User: The target is pteridine reductase from a member of the Cellvibrionaceae (the sequence may be only one domain of it), and the binder is a nanobody.
Target sequence: MDSAINPSAPTAIITGSAQRIGKALALALHTQGYNVVLHYFRTSAEPLANKLNAIRAGSAVTVQADLNDAAAANTITQSALQHFSRLDILVNNASSFYPTPIGSATVKQSQDLFNTNALAPFFLSQSCAAPLKEQGGCILNIADIYAETPKRQHTLYCMAKAANAMLTKSLAIELAPDVRVNGIAPGAALWPSETPPSNERDALQKIPLGRIGGTQAIVETALFLLQKGHYITGQIIAVDGGKALAGIA
Starting nanobody: QVQLQESGGGLVQAGGSLRLSCAASGRTSGISAMGWFRQAPGKEREFVAAIGRYTGTTYDADSVKGRFAISRDNAKNTVYLQMNSLKPEDTAVYYCAARAIIRTATSKEPKIYWGQGTQVTVSS

The predicted pose of the binder on its target:
């Protein structure tokens, strides 16, 4: 059977892959047999690529790109096609996250937050559309429960993640029937600094399931949406231990 | 169901040229790639060339690189194989192939459809 048509391993792009959720998703997809394109900007993904290539030679490459750069989408897409000749999954995970208090928010901050959380995912999805269609592939957008239930002092970030949520719905329509597009809205997956806060007990009481989910909770839902959810498109699943709803009750 | 109809095979002298065509009909909307394989007497079927429906990316086997060129007319669901500088070792039955993505509510599976083949004979 023709290797150019069938037998190469499937390929995934993961943006923001060097740490946290992006790293966990890249590891999980690689374990499932995917070749991975590990996007990063500041924190290098080379240690992760080296680990993955030690498991299966030639299975991981890195691409450094600033998602504020107009060329980033093409650079990332071409890395996948040049190294692996196919694209099956796009994970839009890279994100900027910081406070923008009323009175001190700047236009430059608004541009960065919207570019990294919403517009870069759009342009990367547009650049990936043709190769994804050829494989009947999928897009997964990492949203945030703060798109629906805002975080104090983060108005611009919350607006950008609301735009990210709408991107999932719109792309699902535009890329059907060939490409499914879904999102995960994490909440309470990791501590902000990856260490518990000093009032860990009080923070956990705000989570109905009484614990943080860890990156594994996100990975499990991601793999379901990407590999098994063949009739699911345009959906954003909160994976937050119930946190988004606890403020209502 | 996808049906594939090859044409353009025949006898040609070494150094000559030939152009194969393959038209797809039936449920063509699911086709994601089309291409050519060949089988010489006593040998296994081997890949020759393919083209992606959406990217237009072409793939060539090393044995034909620089001599054969695959192209596609998307409106006609047809692919062409231009074969130049033909050699006696290019003698084979050439099969058109189409890859389709078959989707159900619970699965996504590729399926390969095959034509009946067309003979290409390159004489010395």
């Amino acid at each position: 059977m023709d290797s150019a048509i069938n037998p190469s391993a499937p390929t995934a792009i993961i943006t923001g892959s060097a740490q946290r959720i992006g790293k966990a998703l890249a590891l999980a997809l690689h374990t499932q047999g995917y070749n991975v394109v590990l996007h990063y900007f500041r924190t290098s993904a080379e240690p992760l690529a080296n680990k993955l290539n030690a498991i299966r030679a030639g299975s991981a490459v890195t691409v450094q790109a600033d998602l504020n750069d107009a060329a980033a989408a093409n650079t990332i897409t071409q890395s996948a096609l040049q190294h692996f000749s196919r694209l099956d999954i796009l994970v839009n995970n890279a994100s900027s996250f910081y406070p923008t208090p009323i009175g001190s928010a700047t236009v430059k901050q608004s541009q960065d937050l919207f570019n990294t959380n919403a517009l870069a995912p759009f342009f990367l999805s547009q650049s990936c559309a043709a190769p994804l269609k050829e494989q009947g592939g999928c897009i997964l957008n990492i949203a945030d429960i703060y798109a629906e239930t805002p975080k104090r002092q983060h108005t611009l970030y919350c607006m950008a993640k609301a735009a990210n949520a709408m991107l999932t719905k719109s792309l699902a329509i535009e890329l059907a029937p060939d490409v499914r597009v879904n999102g995960i809205a994490p909440g309470a997956a990791l501590w902000p600094s990856e260490t518990p806060p000093s009032n860990e007990r009080d923070a956990l009481q705000k989570i109905p399931l009484g614990r943080i989910g860890g990156t594994q909770a996100i990975v499990e839902t991601a793999l379901f949406l990407l590999q098994k959810g063949h009739y699911i498109t345009g959906q954003i699943i909160a994976v937050d231990g119930g946190k988004a709803l606890a403020g209502i009750a | 169901q996808v049906q594939l109809q090859e044409s353009g095979g025949g006898l040609v002298q070494a150094g000559g040229s030939l152009r194969l065509s393959c038209a797809a009909s039936g449920r063509t909307s699911g086709i994601s790639a089309m291409g050519w394989f060949r089988q010489a007497p006593g040998k296994e079927r081997e890949f020759v060339a393919a083209i992606g429906r959406y990217t237009g990316t072409t793939y060539d086997a090393d044995s034909v690189k620089g001599r054969f060129a695959i192209s596609r007319d998307n409106a006609k669901n047809t692919v062409y194989l231009q074969m130049n500088s033909l050699k006696p070792e290019d003698t084979a039955v050439y099969y058109c192939a189409a890859r389709a993505i078959i989707r159900t509510a619970t699965s996504k599976e590729p399926k390969i459809y095959w034509g009946q083949g067309t003979q290409v004979t390159v004489s010395s």
How does this starting design sit on the target?

Advisor: In the predicted complex, CDR2 and CDR3 do most of the work, and both chains are numbered sequentially. The binder's Y54 and T55 (CDR2) lie against the target's A130, P131, K133 and E134. In CDR3, R99, I101, R103 and K108 follow the target's E134, Q135 and G136 and reach D178. The binder's F37, F47 and A50 rest on the target's A4 and I5, and the side chain of Y59 hydrogen-bonds to the backbone of S85. Everything here, structures and outcomes alike, is what a structure prediction model expects, and real binding may differ.

User: Take G52R+Y59D, both in CDR2. Does this variant outperform the baseline at binding?

Advisor: Yes, it is predicted to outperform it, so it becomes the new baseline. G52 has only a faint contact with the target's E134, while R52 packs against A4 and E134. Y59 gives up its bond to the backbone of S85, and D59 bonds to the backbone of A4 instead. A positive arginine beside a negative glutamate is plausibly favorable, but the two replacements come together, so neither can be credited alone.

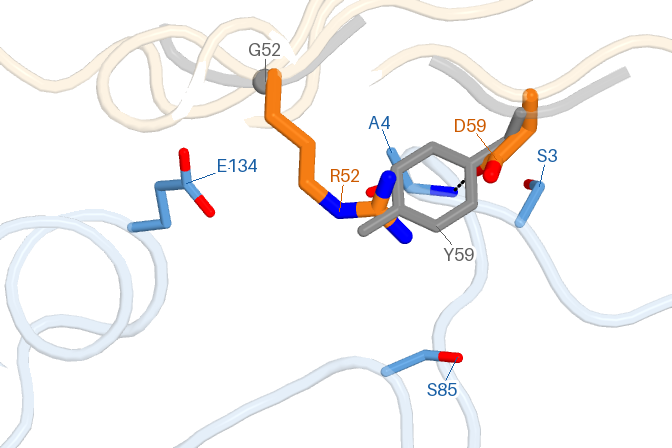
G52R and Y59D near the target's S3, A4, S85 and E134, with the old side chains in gray, the new ones in orange and the target's residues in blue. These views use one predicted model apiece and draw its polar contacts as dashes; the text follows the consensus of the predictions, so the two can differ.

User: Now R99G+I101W, in CDR3. Can you tell me whether binding gets worse or better?

Advisor: Much worse, according to the prediction, so the baseline stays. R99 packs on the target's I5 and P7 and hydrogen-bonds to Q135 and to the backbone of E134, despite sitting near the like-charged R86. G99 keeps only a weak touch on A4 and I5. W101 does gain contacts, with D2, S3, Q135 and the backbone of E134, but the whole pose shifts, and the binder's A33, F37 and F47 lose their packing. Glycine has no side chain to replace what arginine was doing, which may be part of the cause.

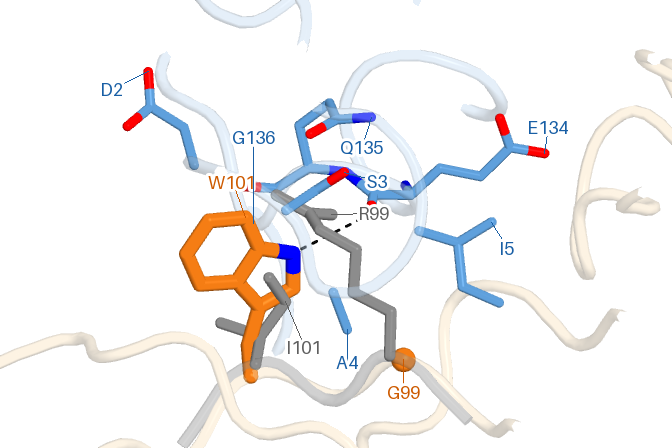
R99G and I101W near the target's D2, S3, A4, I5, E134, Q135 and G136.

User: What about T57R, in CDR2? Does it reduce the binder's affinity for the target?

Advisor: No, predicted affinity increases, and R57 joins the baseline. T57 has no steady contact with the target. R57 packs on the target's L81 and its side chain hydrogen-bonds to the L81 backbone, at the price of Y54's bond to D178. The likely reason is reach: arginine is much longer than threonine.

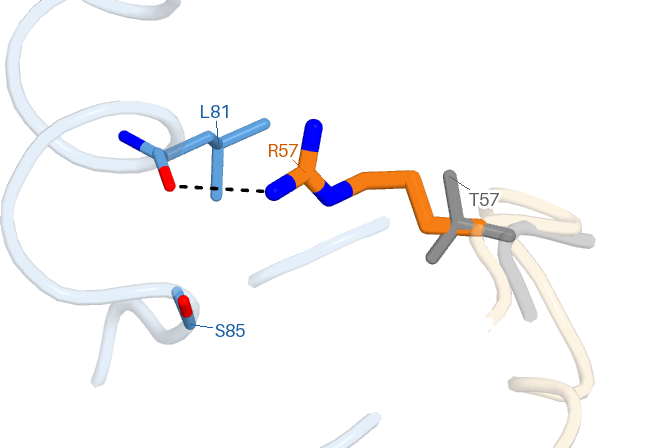
T57R near the target's L81 and S85.

User: Next is A50V, also in CDR2. Does it tighten or loosen the modelled complex?

Advisor: It loosens the modelled complex severely, and A50 stays. A50 sits lightly against the target's A4 and I5, and V50 keeps only the touch on I5. Around it, F47 loses its packing on S3, R52 its packing on A4, and D59 its bond to the A4 backbone. Valine is bulkier than alanine, and there may be no room for the extra size here.

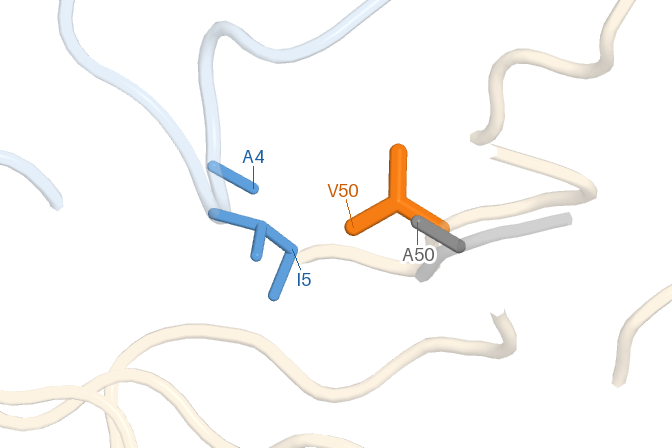
A50V near the target's A4 and I5.

User: Should Y54T+A105S, one replacement in CDR2 and one in CDR3, go into the affinity-maturation round?

Advisor: No; predicted binding is badly undermined, and the baseline is unchanged. Y54 packs on the target's A130, K133 and E134 and makes a backbone hydrogen bond to E134. T54 packs on L81 instead and bonds to E134. Position 105 packs on Y231 either way, so the contacts point toward the loss of tyrosine's broad aromatic ring, though the pair was not separated.

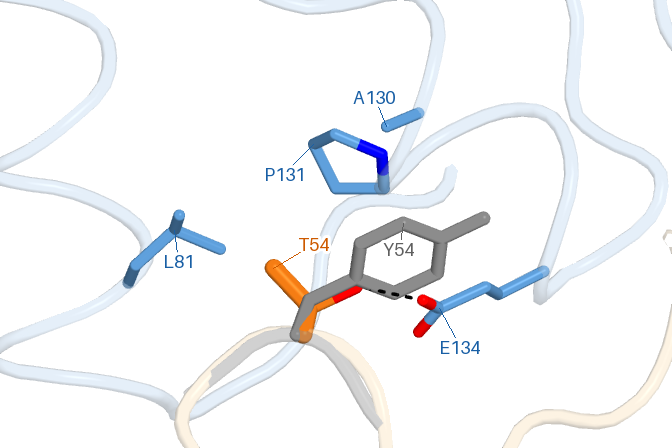
Y54T near the target's L81, A130, P131 and E134, with the old binder laid onto the new pose.

User: Does R103K+T106L, in CDR3, outperform the baseline?

Advisor: No, the two are predicted to perform alike, and the baseline is kept. R103 lies loosely near the target's G136, P177 and D178. K103 forms a salt bridge with D178 and a bond to the P177 backbone, while position 106 only grazes H230 in both versions. The contacts alone don't explain why those gains bring no predicted benefit.

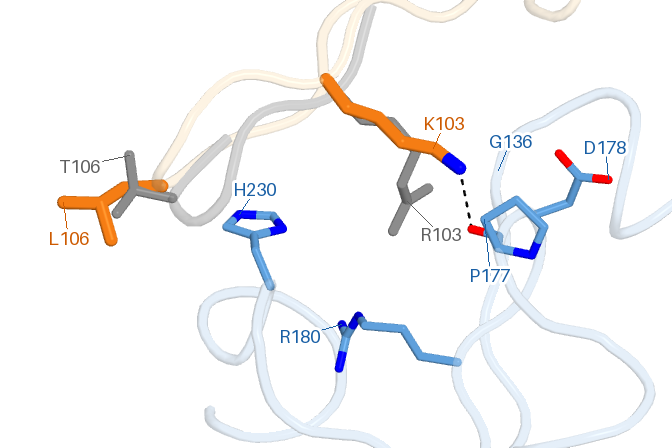
R103K and T106L near the target's G136, P177, D178, R180 and H230.

User: Back to CDR2, with Y54K by itself. Does binding get worse or better?

Advisor: Much worse, by the prediction, so Y54 remains. Its packing on the target's A130, K133 and E134 is described above. With K54 the model doesn't settle on a reliable placement, so no new contacts can be read. Lysine, like threonine, lacks an aromatic ring, which is probably what this spot misses.

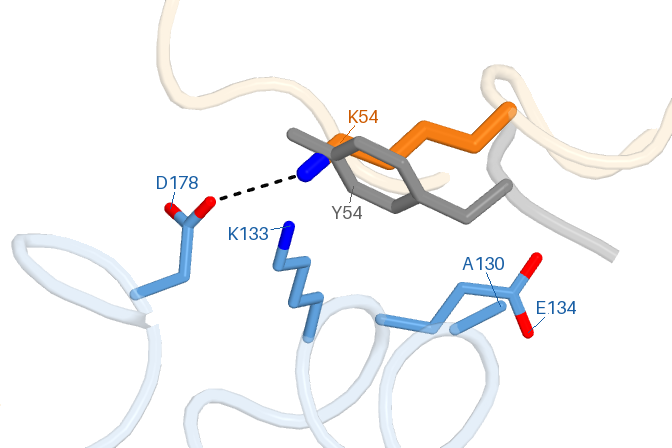
Y54K near the target's A130, K133, E134 and D178.

User: Does I101F+K108I, in CDR3, reduce affinity?

Advisor: Yes, predicted affinity falls sharply, and neither replacement is kept. I101 packs on the target's Q135. K108 packs on G136, and its side chain hydrogen-bonds to the backbones of Q135 and G136. The variant has no dependable predicted pose. Isoleucine cannot make K108's hydrogen bonds, a plausible contributor, but the share due to I101F is unknown.

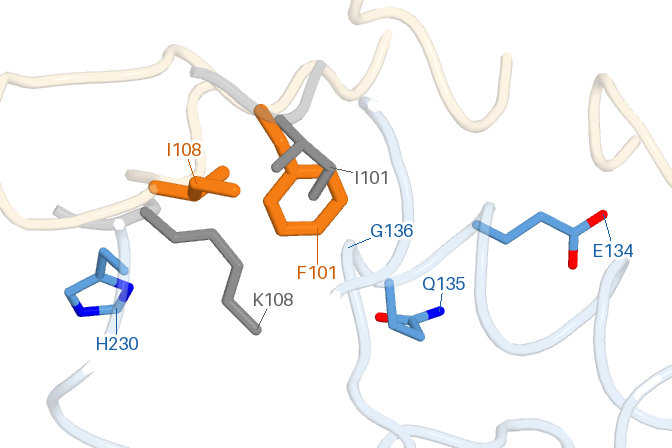
I101F and K108I near the target's E134, Q135, G136 and H230, with the variant laid onto the earlier design's pose.

User: And T106S+S107P, further along CDR3: does it tighten or loosen the complex?

Advisor: It loosens the modelled complex, and the baseline stands. S106 grazes the target's H230 just as T106 does. P107 packs on H230 where S107 had only a slight contact, yet K108 loses its bond to the Q135 backbone. Proline is rigid and may disturb the loop, though the two replacements were not tested apart.

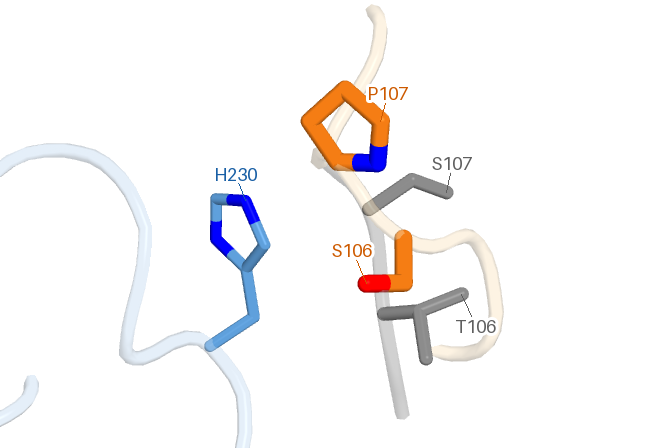
T106S and S107P near the target's H230.

User: Should R99Y+I101S go into the affinity-maturation round?

Advisor: No; it is predicted to undermine binding heavily, so R99 and I101 both stay. R99 contacts the target's I5, P7, E134 and Q135, and I101 packs on Q135. The variant yields no trustworthy pose, so its own contacts can't be described. Serine is small and polar, a poor stand-in for isoleucine's greasy surface, but the loss may equally come from R99Y.

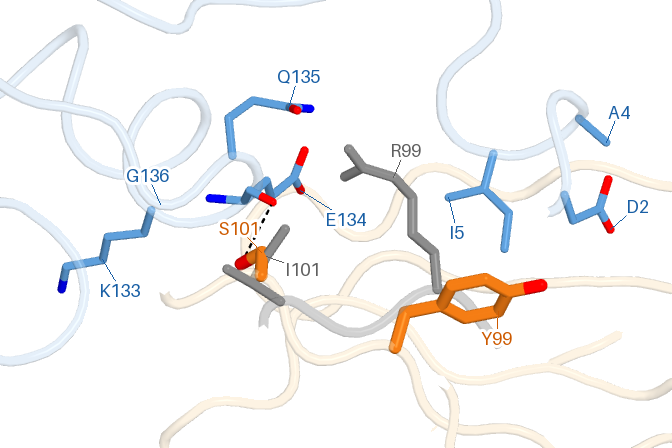
R99Y and I101S near the target's D2, A4, I5, K133, E134, Q135 and G136.

User: Then I101N alone. Does it outperform the baseline?

Advisor: No, it is predicted to underperform by a wide margin, and I101 is retained. I101 packs firmly on the target's Q135, whereas N101 only skims K133, E134, Q135 and G136. Y54 and R103 pick up contacts with D178, but R57 loses its packing on L81 and R99 its packing on P7. Asparagine is polar, so it probably can't replace the hydrophobic contact.

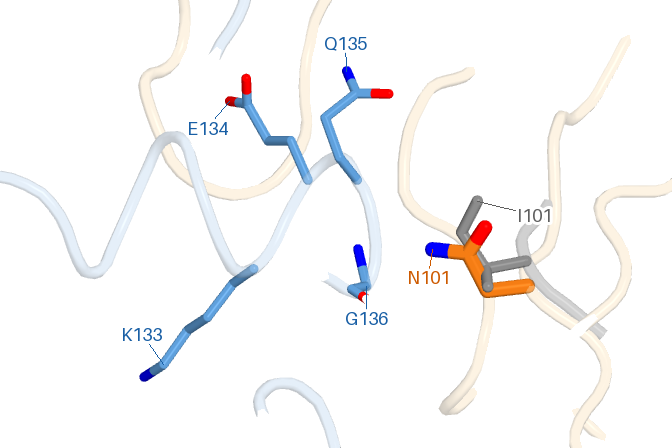
I101N near the target's K133, E134, Q135 and G136.

User: How about R57I+I101V, spanning CDR2 and CDR3? Worse or better?

Advisor: Worse, by the prediction, so the baseline holds. R57 packs on the target's L81 and bonds to its backbone, while I57 merely touches it. I101's packing on Q135 thins to light contact from V101. Isoleucine can't hydrogen-bond through its side chain, which likely matters at position 57, but the split between the two replacements is unknown.

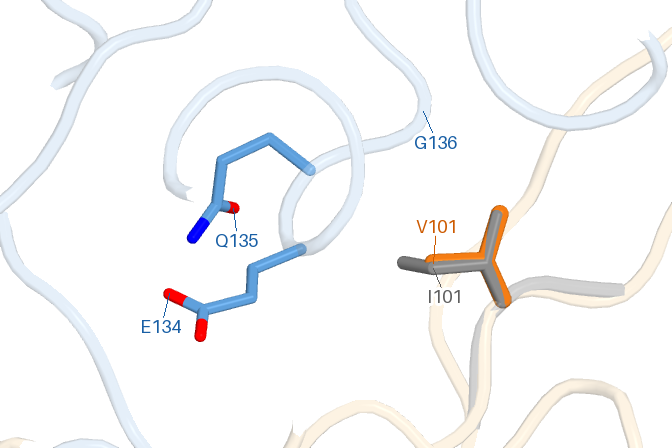
I101V near the target's E134, Q135 and G136.

User: Does T106H, in CDR3, reduce affinity?

Advisor: No, predicted affinity holds steady, and T106 is kept. Threonine and histidine both make only slight contact with the target's H230, so there is probably little here for a side chain to gain or lose.

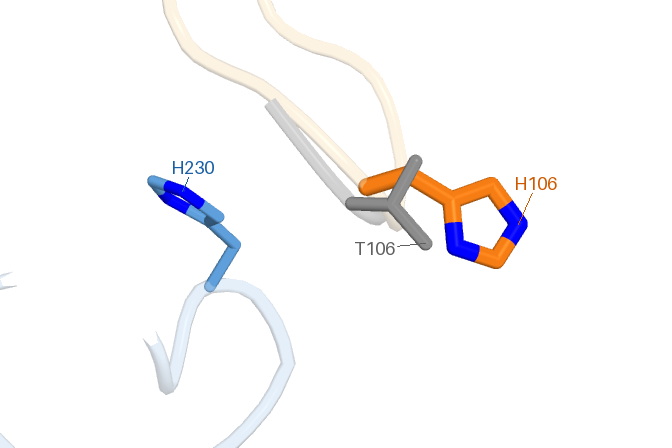
T106H near the target's H230.

User: And P110Y, late in CDR3: does it tighten or loosen the complex?

Advisor: It tightens the modelled complex, and Y110 enters the baseline. P110 has no steady contact with the target. Y110 packs on the target's Q135 and its side chain hydrogen-bonds to the Q135 backbone, although R99 loses its bond to the E134 backbone. Tyrosine offers both an aromatic ring and a hydroxyl, which probably accounts for the gain.

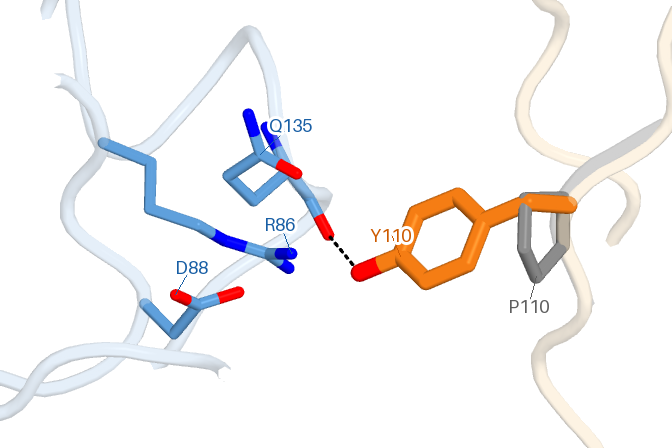
P110Y near the target's R86, D88 and Q135.

User: Which design comes out best overall, and what does this target want from a binder?

Advisor: The best is the start plus G52R+Y59D+T57R+P110Y, predicted to bind far better than the starting design.
Final nanobody: QVQLQESGGGLVQAGGSLRLSCAASGRTSGISAMGWFRQAPGKEREFVAAIRRYTGRTDDADSVKGRFAISRDNAKNTVYLQMNSLKPEDTAVYYCAARAIIRTATSKEYKIYWGQGTQVTVSS

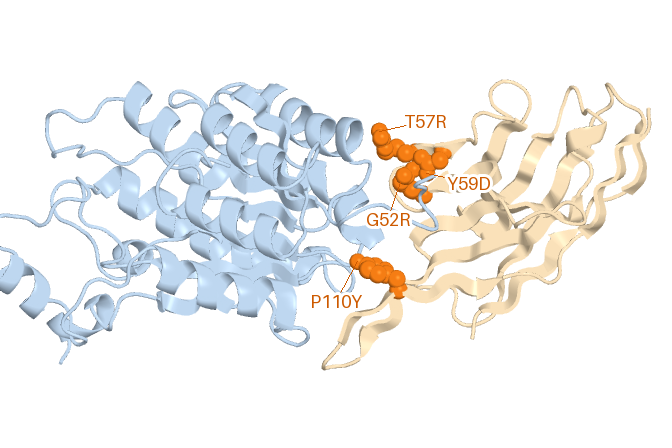
The whole final complex, with the target in pale blue, the binder in pale orange and the side chains that differ from the start as orange spheres.

The predictions favor a binder that grips the target's stretch from A130 to G136 and also uses its A4, I5 and L81. Position 54 wants an aromatic tyrosine: lysine fails alone, and threonine fails alongside A105S. Position 101 wants isoleucine against Q135. Asparagine fails alone there, while tryptophan, phenylalanine, serine and valine all appear in losing pairs, so their own effects are less certain. Position 50 should stay small, since valine is costly.

Long side chains able to hydrogen-bond suit position 57, where arginine reaches L81, and position 110, where tyrosine reaches Q135. R52 and D59 are favored as a pair. R99 and K108 look worth keeping for their contacts with the E134 to G136 stretch, though they were replaced only in combination. Position 106 seems tolerant, and R103K looks neutral alongside T106L. Proline at 107 is best avoided, with the caution that it was tried only together with T106S.